Substitutions in a nanobody directed at an Ig-like domain

A tryptophan, lying in a glutamate-rich loop, was the most distinctive residue of the binding site. The target was an Ig-like domain-containing protein from a placental mammal, possibly represented by just one of its domains, and the binder was a nanobody (VHH). All structures and effects on binding were computed from a model's assessment of the interface, and none was measured. Residues are numbered sequentially along each chain, without an antibody numbering scheme.

Target sequence: MITEFLSLLCLGLSMGFEDEKKNETLTKPYLSALPSPVVEWGGNVTLRCQGHFQNVTFMLGKLQDSGYREEQRSAGHTAEFFLTNLEPKDSGTYFCAYKTMASQEWSEQSEHLQLEVTDDRGKHRAPPAGK

Starting nanobody: QVQLQESGGGLVQAGGSLRLSCAASEHTRSIMALGWFRQAPGKEREFVAAINVFDDSTYYADSVKGRFTISRDNAKRTQYLQMSSLKPEDTAVYYCAASESLAGPRRPERYQYWGQGTQVTVSS

Computed backbone of the complex, before any changes:
């Protein structure tokens, strides 16, 4: 009988799973880079954070830089963070999250996104003599 | 691995103050929350305070709100719990903790790194 084998696994783990899900946190958003997570020195990128709820505050953060923080309130499900005139020091690991205005509780953070600003200072320095 | 070490515990009279410190052996790039929990004999470990390292939002158990303050000094890799107006019911082993999760700062299962604990005893 398949039932006695499966019921042992289902009773123990399934009931635990379902109880744990009743206390789940706010689901993580999706973070993407438009047009690309690789940007030339002086270039621009849009980091788009897509959540699951309307009327939340989105925040963009950077690992290893707790002083870096961008915020946007959004009536919709998405916030776009426009990063401009980027330099190699802006490279790093970015993430986003959102919080509801009512509870002040954060969602899970997004998957981490690696932003790379290429170190191409030669192209951006003053030209040699004659230019 | 991150290792956490508490200090500052001890014996204090009711109404007194203590400051607990928790030093981390190293930074990790993934820590999102710092917290304090406590456990009295025969009781479950309970949440005391937490701070979100992303935006410095603080969270407190109702039983300590207004009396305890959590803070951090990132340069020293240290978090603090300032305890004031201490009561006998605050007697417990206090644990500092660190989490890679931004969500659920009150939930002990969200914390991956734990100190060994420091005893706080409040005499009446």
């Amino acid at each position: 009988m398949i039932t006695e084998f499966l019921s042992l696994l289902c009773l123990g783990l399934s009931m635990g799973f379902e109880d744990e899900k009743k206390n789940e946190t706010l689901t993580k958003p999706y973070l993407s880079a438009l047009p690309s997570p690789v940007v030339e020195w002086g270039g621009n990128v849009t980091l788009r954070c897509q959540g699951h709820f309307q009327n939340v505050t989105f925040m963009l953060g950077k690992l290893q830089d707790s002083g870096y923080r961008e915020e946007q309130r959004s009536a919709g499900h998405t916030a776009e963070f426009f990063l401009t005139n980027l330099e190699p020091k802006d490279s790093g690991t970015y993430f986003c999250a959102y919080k509801t205005m009512a509870s002040q509780e954060w969602s899970e953070q997004s998957e981490h996104l690696q932003l790379e600003v290429t170190d191409d200072r030669g192209k951006h320095r003053a030209p040699p003599a004659g230019k | 691995q991150v290792q956490l070490q508490e200090s500052g515990g001890g014996l204090v009279q009711a109404g007194g103050s203590l400051r607990l410190s928790c030093a981390a052996s190293e930074h990790t790039r993934s820590i999102m929350a710092l917290g304090w929990f406590r456990q009295a004999p025969g009781k479950e470990r309970e949440f005391v305070a937490a701070i979100n390292v992303f935006d410095d939002s603080t969270y407190y158990a109702d039983s300590v709100k207004g009396r305890f303050t959590i803070s951090r000094d990132n340069a020293k890799r240290t978090q603090y719990l300032q305890m004031s107006s201490l009561k006998p019911e605050d007697t417990a082993v206090y644990y500092c903790a660190a989490s890679e999760s931004l969500a659920g700062p009150r939930r002990p299962e969200r914390y991956q790194y734990w100190g060994q604990g420091t005893q706080v005893t409040v005499s009446s």

Initially, the binder's CDR1 touched target Gln64 and Phe95, CDR2 reached Met59, Phe95, Lys99 and Trp106, and CDR3 lay along Thr25, Trp106, Glu108 and Gln109. Each mutant was made from, and compared with, the best design so far, called the working design.

The R110H mutant, altered in CDR3, was predicted to bind the target less well. Binder Arg110 had formed a salt bridge with target Glu108 and a hydrogen bond to Thr25, whereas the mutant could not be placed reliably on the target. Histidine is shorter and mostly uncharged, so it probably could not maintain the ion pair. Arg110 was retained.

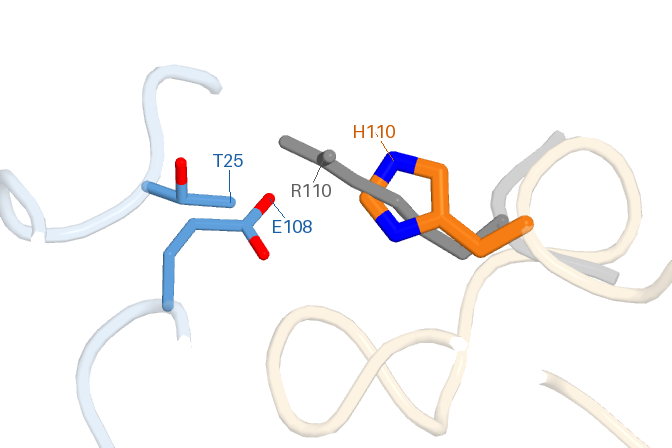
R110H near target Thr25 and Glu108, with the old side chain in gray, the new one in orange and target residues in blue. Each close-up shows one of several predicted models, with close polar atoms joined by dashes; the text goes by what most predictions agree on, which may be fewer bonds.

F54Y, in CDR2, was a predicted gain for binding. Binder Phe54 had rested against target Met59, Leu60, Gly61, Phe95 and Trp106. Tyrosine kept Met59 and Phe95, exchanged the others for Lys62 and Ser66, and hydrogen-bonded to the Lys62 backbone. Elsewhere, binder Met32 reached target Gln109, and binder Ser101 lost a hydrogen bond to target Glu108. A hydroxyl-bearing ring apparently suited a site where hydrophobic strand residues meet a polar loop. This mutant became the working design.

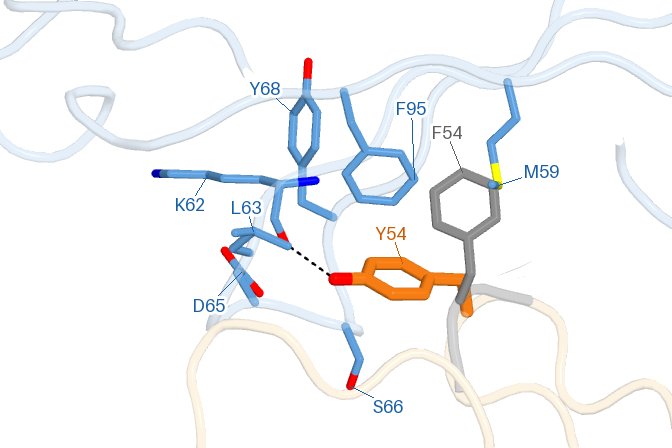
F54Y among target Met59, Lys62, Ser66 and Phe95.

After R106L, in CDR3, the binder was expected to hold the target more loosely than the working design did. Both arginine and leucine only grazed target Glu105, so direct contacts did not explain the loss. Removing a positive charge beside an acidic loop may have contributed. The substitution was discarded.

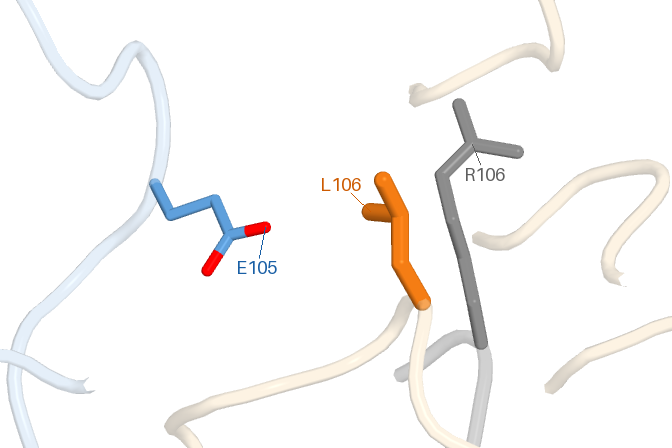
R106L beside target Glu105.

With E100R+L102K+A103L+G104P made in CDR3, the modelled grip was far weaker. Binder Glu100 and Leu102 had formed backbone hydrogen bonds to target Gln109, with Leu102 also against Phe95 and Ala103 against Thr25 and Glu108. Binder Gly104 had no lasting contact. No dependable binding arrangement emerged for the mutant, and it was dropped. A charge on hydrophobic surface, added bulk or a proline-stiffened loop could each have been responsible.

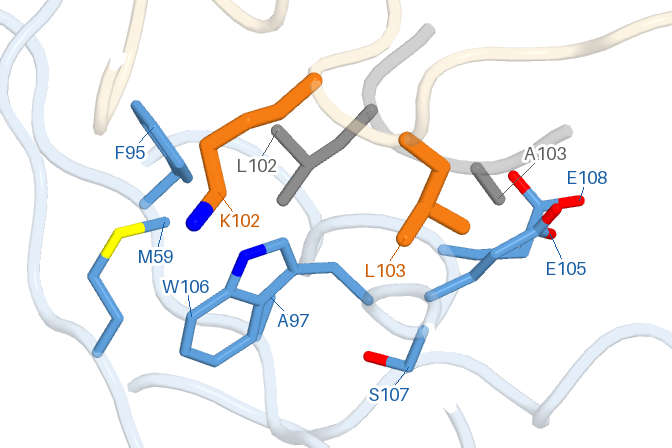
L102K and A103L overlaid on the earlier design's pose, near target Met59, Phe95, Trp106 and Glu108.

The computed effect of Y54G+Y59K+L102I+R107H, spanning CDR2 and CDR3, was to weaken binding greatly. Glycine removed the binder ring that had met target Met59, Lys62, Ser66 and Phe95. The other substitutions replaced Tyr59, which skimmed target Gln104 and Glu105, Leu102, which lay against Phe95, and Arg107, which hydrogen-bonded to Thr25. The mutant's position on the target was uncertain. Loss of the ring was a plausible cause, although it was not isolated, and the set was rejected.

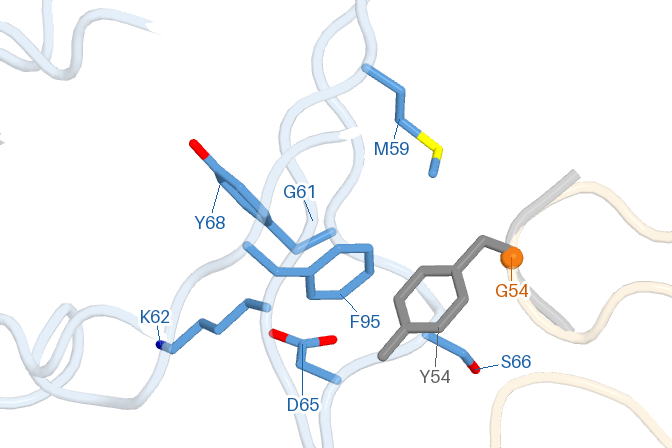
Y54G overlaid on the earlier design's pose, with target Met59, Lys62, Ser66 and Phe95.

The R29S+M32F+T58P+P105I mutant, altered in all three CDRs, was predicted to bind less well. Binder Arg29 had lain against target Gln64, their backbones hydrogen-bonded, and Met32 had touched target Phe95 and Gln109. Binder Thr58 and Pro105 had little or no contact, but adding one proline and removing another could have reshaped their loops. The mutant's contacts could not be assigned with confidence, and the cause remained open. The working design stood.

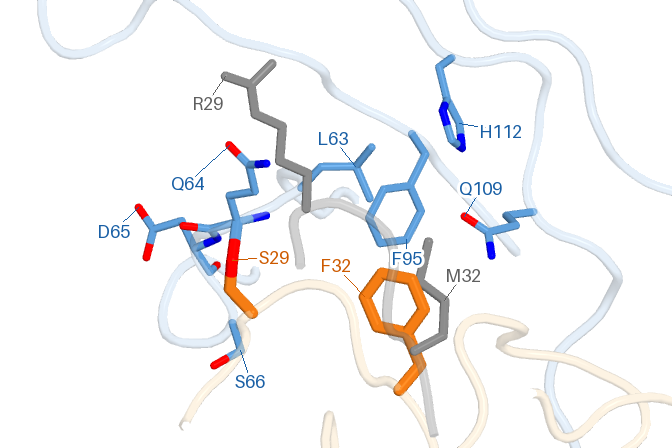
M32F and R29S near target Gln64, Phe95 and Gln109.

T28I+R29Y+R107L+Q112V, in CDR1 and CDR3, was a predicted gain for binding. Binder Tyr29 still leaned on target Gln64 but lacked the backbone hydrogen bond seen with arginine, and Leu107 gave up the hydrogen bond to target Thr25. Binder positions 28 and 112 made no persistent contact before or after. The contacts therefore did not account for the improvement. All four substitutions entered the working design.

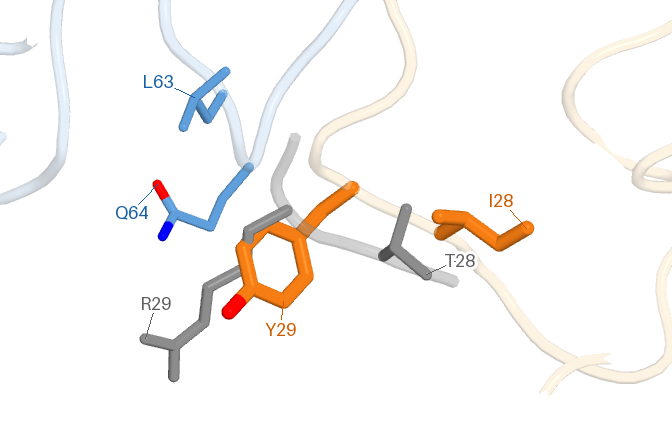
R29Y and T28I beside target Leu63 and Gln64.

After S30T+V53I+Y59L+L102V, spread over the three CDRs, the binder was expected to hold on far more loosely. Binder Ser30 and Val53 had only brushed target Leu63 and Ser66, respectively. Binder Tyr59, however, had hydrogen-bonded to the target's Gln104 backbone, and Leu102 had covered Met59 and Phe95 while bonding to Gln109 through its backbone. The model found no convincing placement for the mutant. Leucine lacks tyrosine's hydroxyl and valine has less reach than leucine, so either change may have mattered. None of the four was kept.

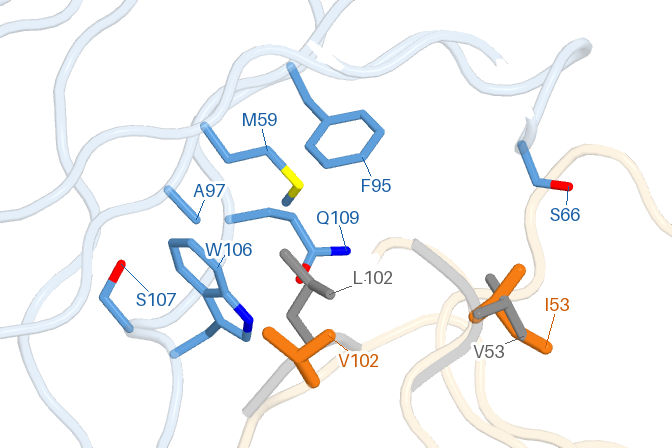
L102V and V53I overlaid on the earlier design's pose, near target Met59, Ser66, Phe95 and Gln109.

With S101K made in CDR3, the modelled grip was about as tight as that of the working design. Serine had made glancing contact with target Glu108 and Gln109, and lysine merely brushed Gln109, forming no salt bridge with the glutamate. Neighbouring binder Leu102 moved from target Phe95 toward Trp106 and Gln109. A nearby acidic residue was apparently not enough to make a positive charge useful here, and Ser101 stayed.

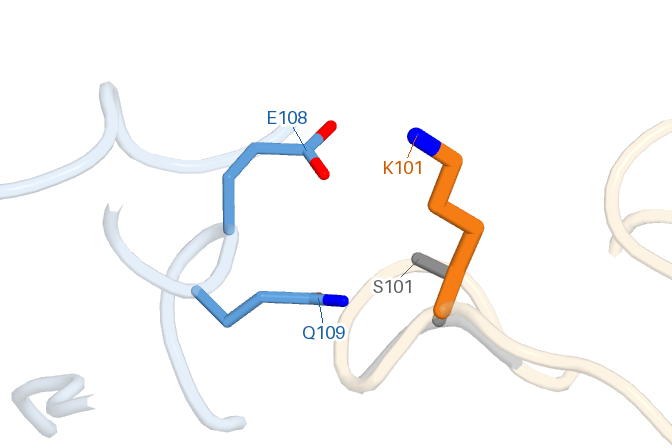
S101K next to target Glu108 and Gln109.

The computed effect of Y29R, a reversion in CDR1, was to leave binding essentially as it was. Arginine preserved the contact with target Gln64, restored the bond between their backbones and added another hydrogen bond to that residue. These bonds may have been worth little because water competes for such polar groups. The result also suggested that Tyr29 was not the main source of the earlier four-substitution gain. Tyrosine remained in the working design.

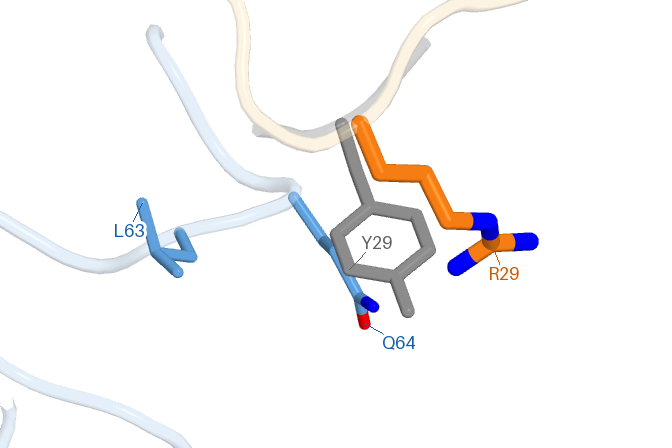
Y29R beside target Leu63 and Gln64.

The N52L mutant, altered in CDR2, was predicted to bind the target better. Asparagine and leucine both made only marginal contact with target Trp106, while binder Leu102 shifted from target Phe95 to Trp106. A similar shift had accompanied the neutral S101K, so it was not a sufficient explanation. Leucine may have provided a more hydrophobic setting for the tryptophan or steadied CDR2. It was carried forward.

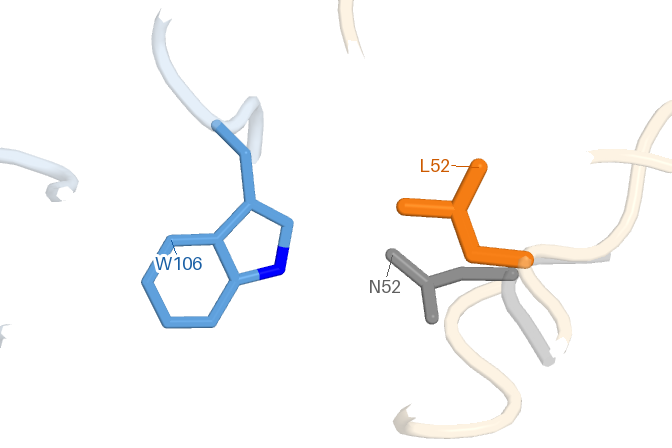
N52L near target Trp106.

M32W, in CDR1, was a predicted loss for binding. Methionine had touched target Phe95, and tryptophan extended this to Met59, Leu63 and Ser66, with a hydrogen bond to the Leu63 backbone. Binder Tyr29 also gained a backbone bond to target Ser66. However, binder Tyr54 left target Lys62 and Ser66, losing its bond to the Lys62 backbone, and turned to Arg69 and Glu71. The bulky indole appeared to crowd Tyr54 out of its site, at a cost the new contacts did not repay. Met32 was retained.

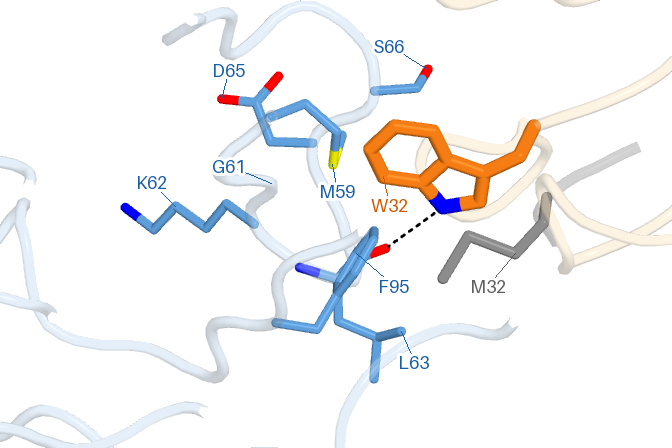
M32W among target Met59, Leu63, Ser66 and Phe95.

After Y54I, the binder was expected to hold the target more loosely than the working design did. Isoleucine kept target Met59 and Phe95 and touched Trp106, but lost Gly61, Lys62 and Ser66, along with the hydrogen bonds to Lys62 and Arg69. Binder Ser101 regained its bond to target Glu108, while binder Tyr59, Leu102 and Ala103 lost contact with target Glu105, Met59 and Thr25, respectively. A short hydrophobic side chain apparently served only the strand portion of this site, and it was not adopted.

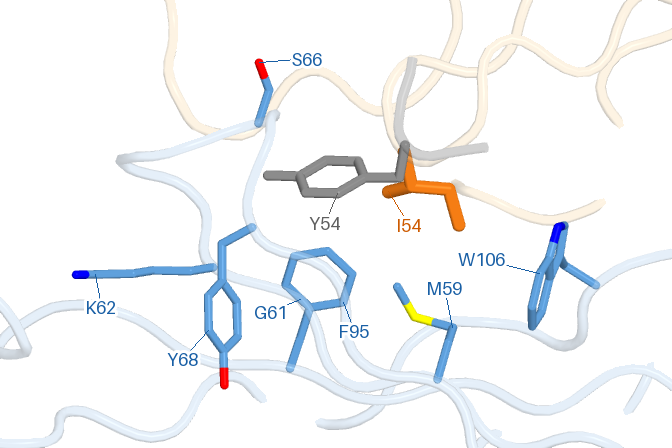
Y54I with target Met59, Lys62, Ser66, Phe95 and Trp106.

With M32G+D55L+L107N+R110Y made across the three CDRs, the modelled grip was far weaker. Binder Met32 had contacted target Phe95, Asp55 had lain against Arg69 and hydrogen-bonded to Trp106, and Arg110 had paired with Glu108. Binder Leu107 had only grazed target Glu24. The mutant had no well-defined bound position and was discarded. Loss of the salt bridge was consistent with the R110H result, but the missing methionine side chain and aspartate carboxylate could also have contributed.

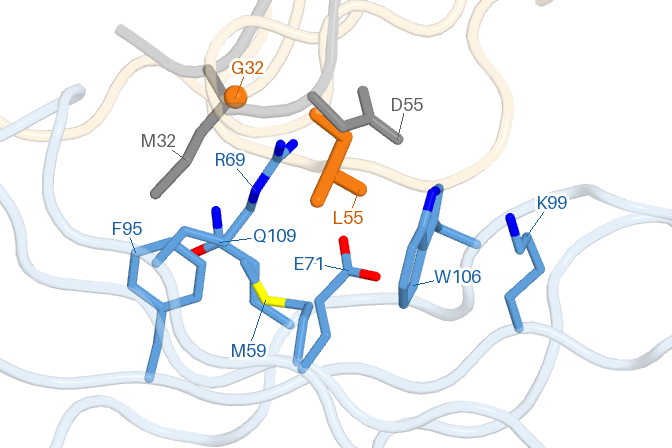
D55L and M32G near target Arg69, Phe95, Lys99 and Trp106.

The computed effect of Y29S+M32W+L102F+R106S, in CDR1 and CDR3, was to weaken binding greatly. Binder Ser29 replaced packing against target Gln64 with a hydrogen bond, and Trp32 touched Ser66 as well as Phe95. Binder Phe102 kept target Met59 and Trp106 and added Phe95 and Ala97, but lost Gln109 and the backbone bond to it. Binder Ser106 lost the salt bridge that arginine had by then formed with target Glu105. Binder Tyr54 was displaced just as with M32W alone, suggesting that the same crowding was compounded by the other losses. The set was rejected.

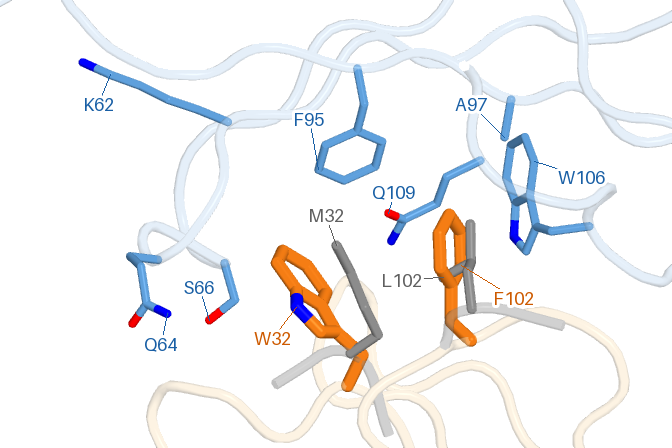
L102F and M32W near target Ser66, Phe95, Ala97, Trp106 and Gln109.

The Y54Q mutant was predicted to bind the target less well. Glutamine kept the contact with target Phe95 and the backbone hydrogen bond to Arg69, but lost Met59, Gly61, Ser66 and all interaction with Lys62. Binder Arg110 regained a hydrogen bond to target Thr25. A polar tip without a broad ring seemed unable to fill the site, and Tyr54 stayed.

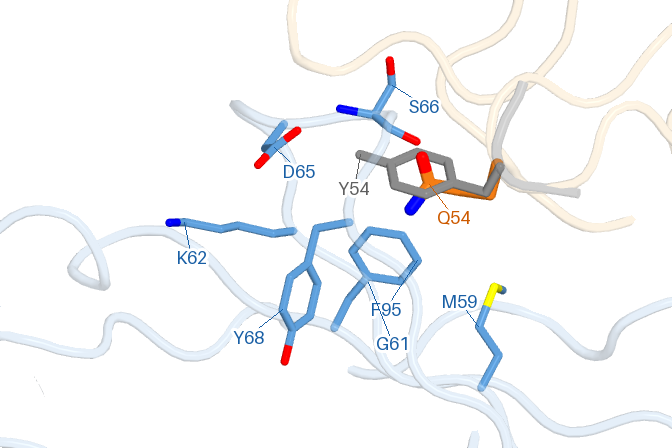
Y54Q among target Met59, Gly61, Lys62, Ser66 and Phe95.

The best design overall carried T28I+R29Y+N52L+F54Y+R107L+Q112V. It was predicted to bind far better than the starting nanobody, although its modelled interface was only moderately certain.

Final nanobody: QVQLQESGGGLVQAGGSLRLSCAASEHIYSIMALGWFRQAPGKEREFVAAILVYDDSTYYADSVKGRFTISRDNAKRTQYLQMSSLKPEDTAVYYCAASESLAGPRLPERYVYWGQGTQVTVSS

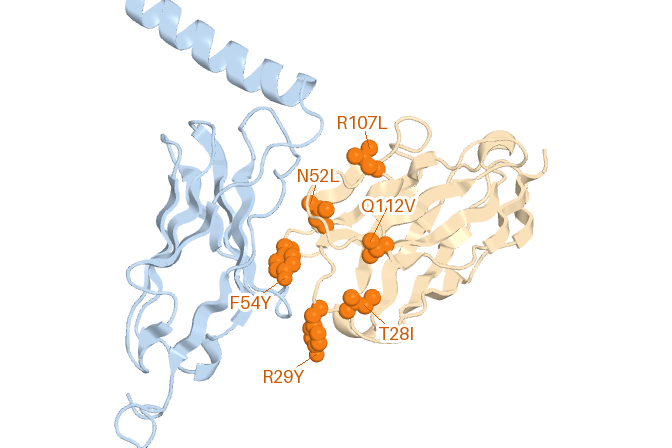
The final complex, with the target in pale blue, the binder in pale orange and side chains that differ from the start as orange spheres.

The predictions favored tyrosine at binder position 54, covering target Met59 and Phe95 while hydrogen-bonding to the Lys62 backbone; phenylalanine, isoleucine and glutamine all fared worse. They preferred methionine to tryptophan at position 32, leucine to asparagine at 52, and arginine at 106 and 110, facing target Glu105 and Glu108. Binder Asp55 and Tyr59 supplied hydrogen bonds to the target's Trp106 loop, while Glu100, Leu102 and Ala103 held CDR3 against Gln109 and its neighbours, with Leu102 also meeting Met59 and Trp106. These five positions were changed only in combination, so their individual needs remained uncertain. Positions 29 and 101 tolerated the single substitutions tried. The predictions argued against crowding Tyr54, removing the positive charges opposite the acidic loop, and replacing several contacting residues at once.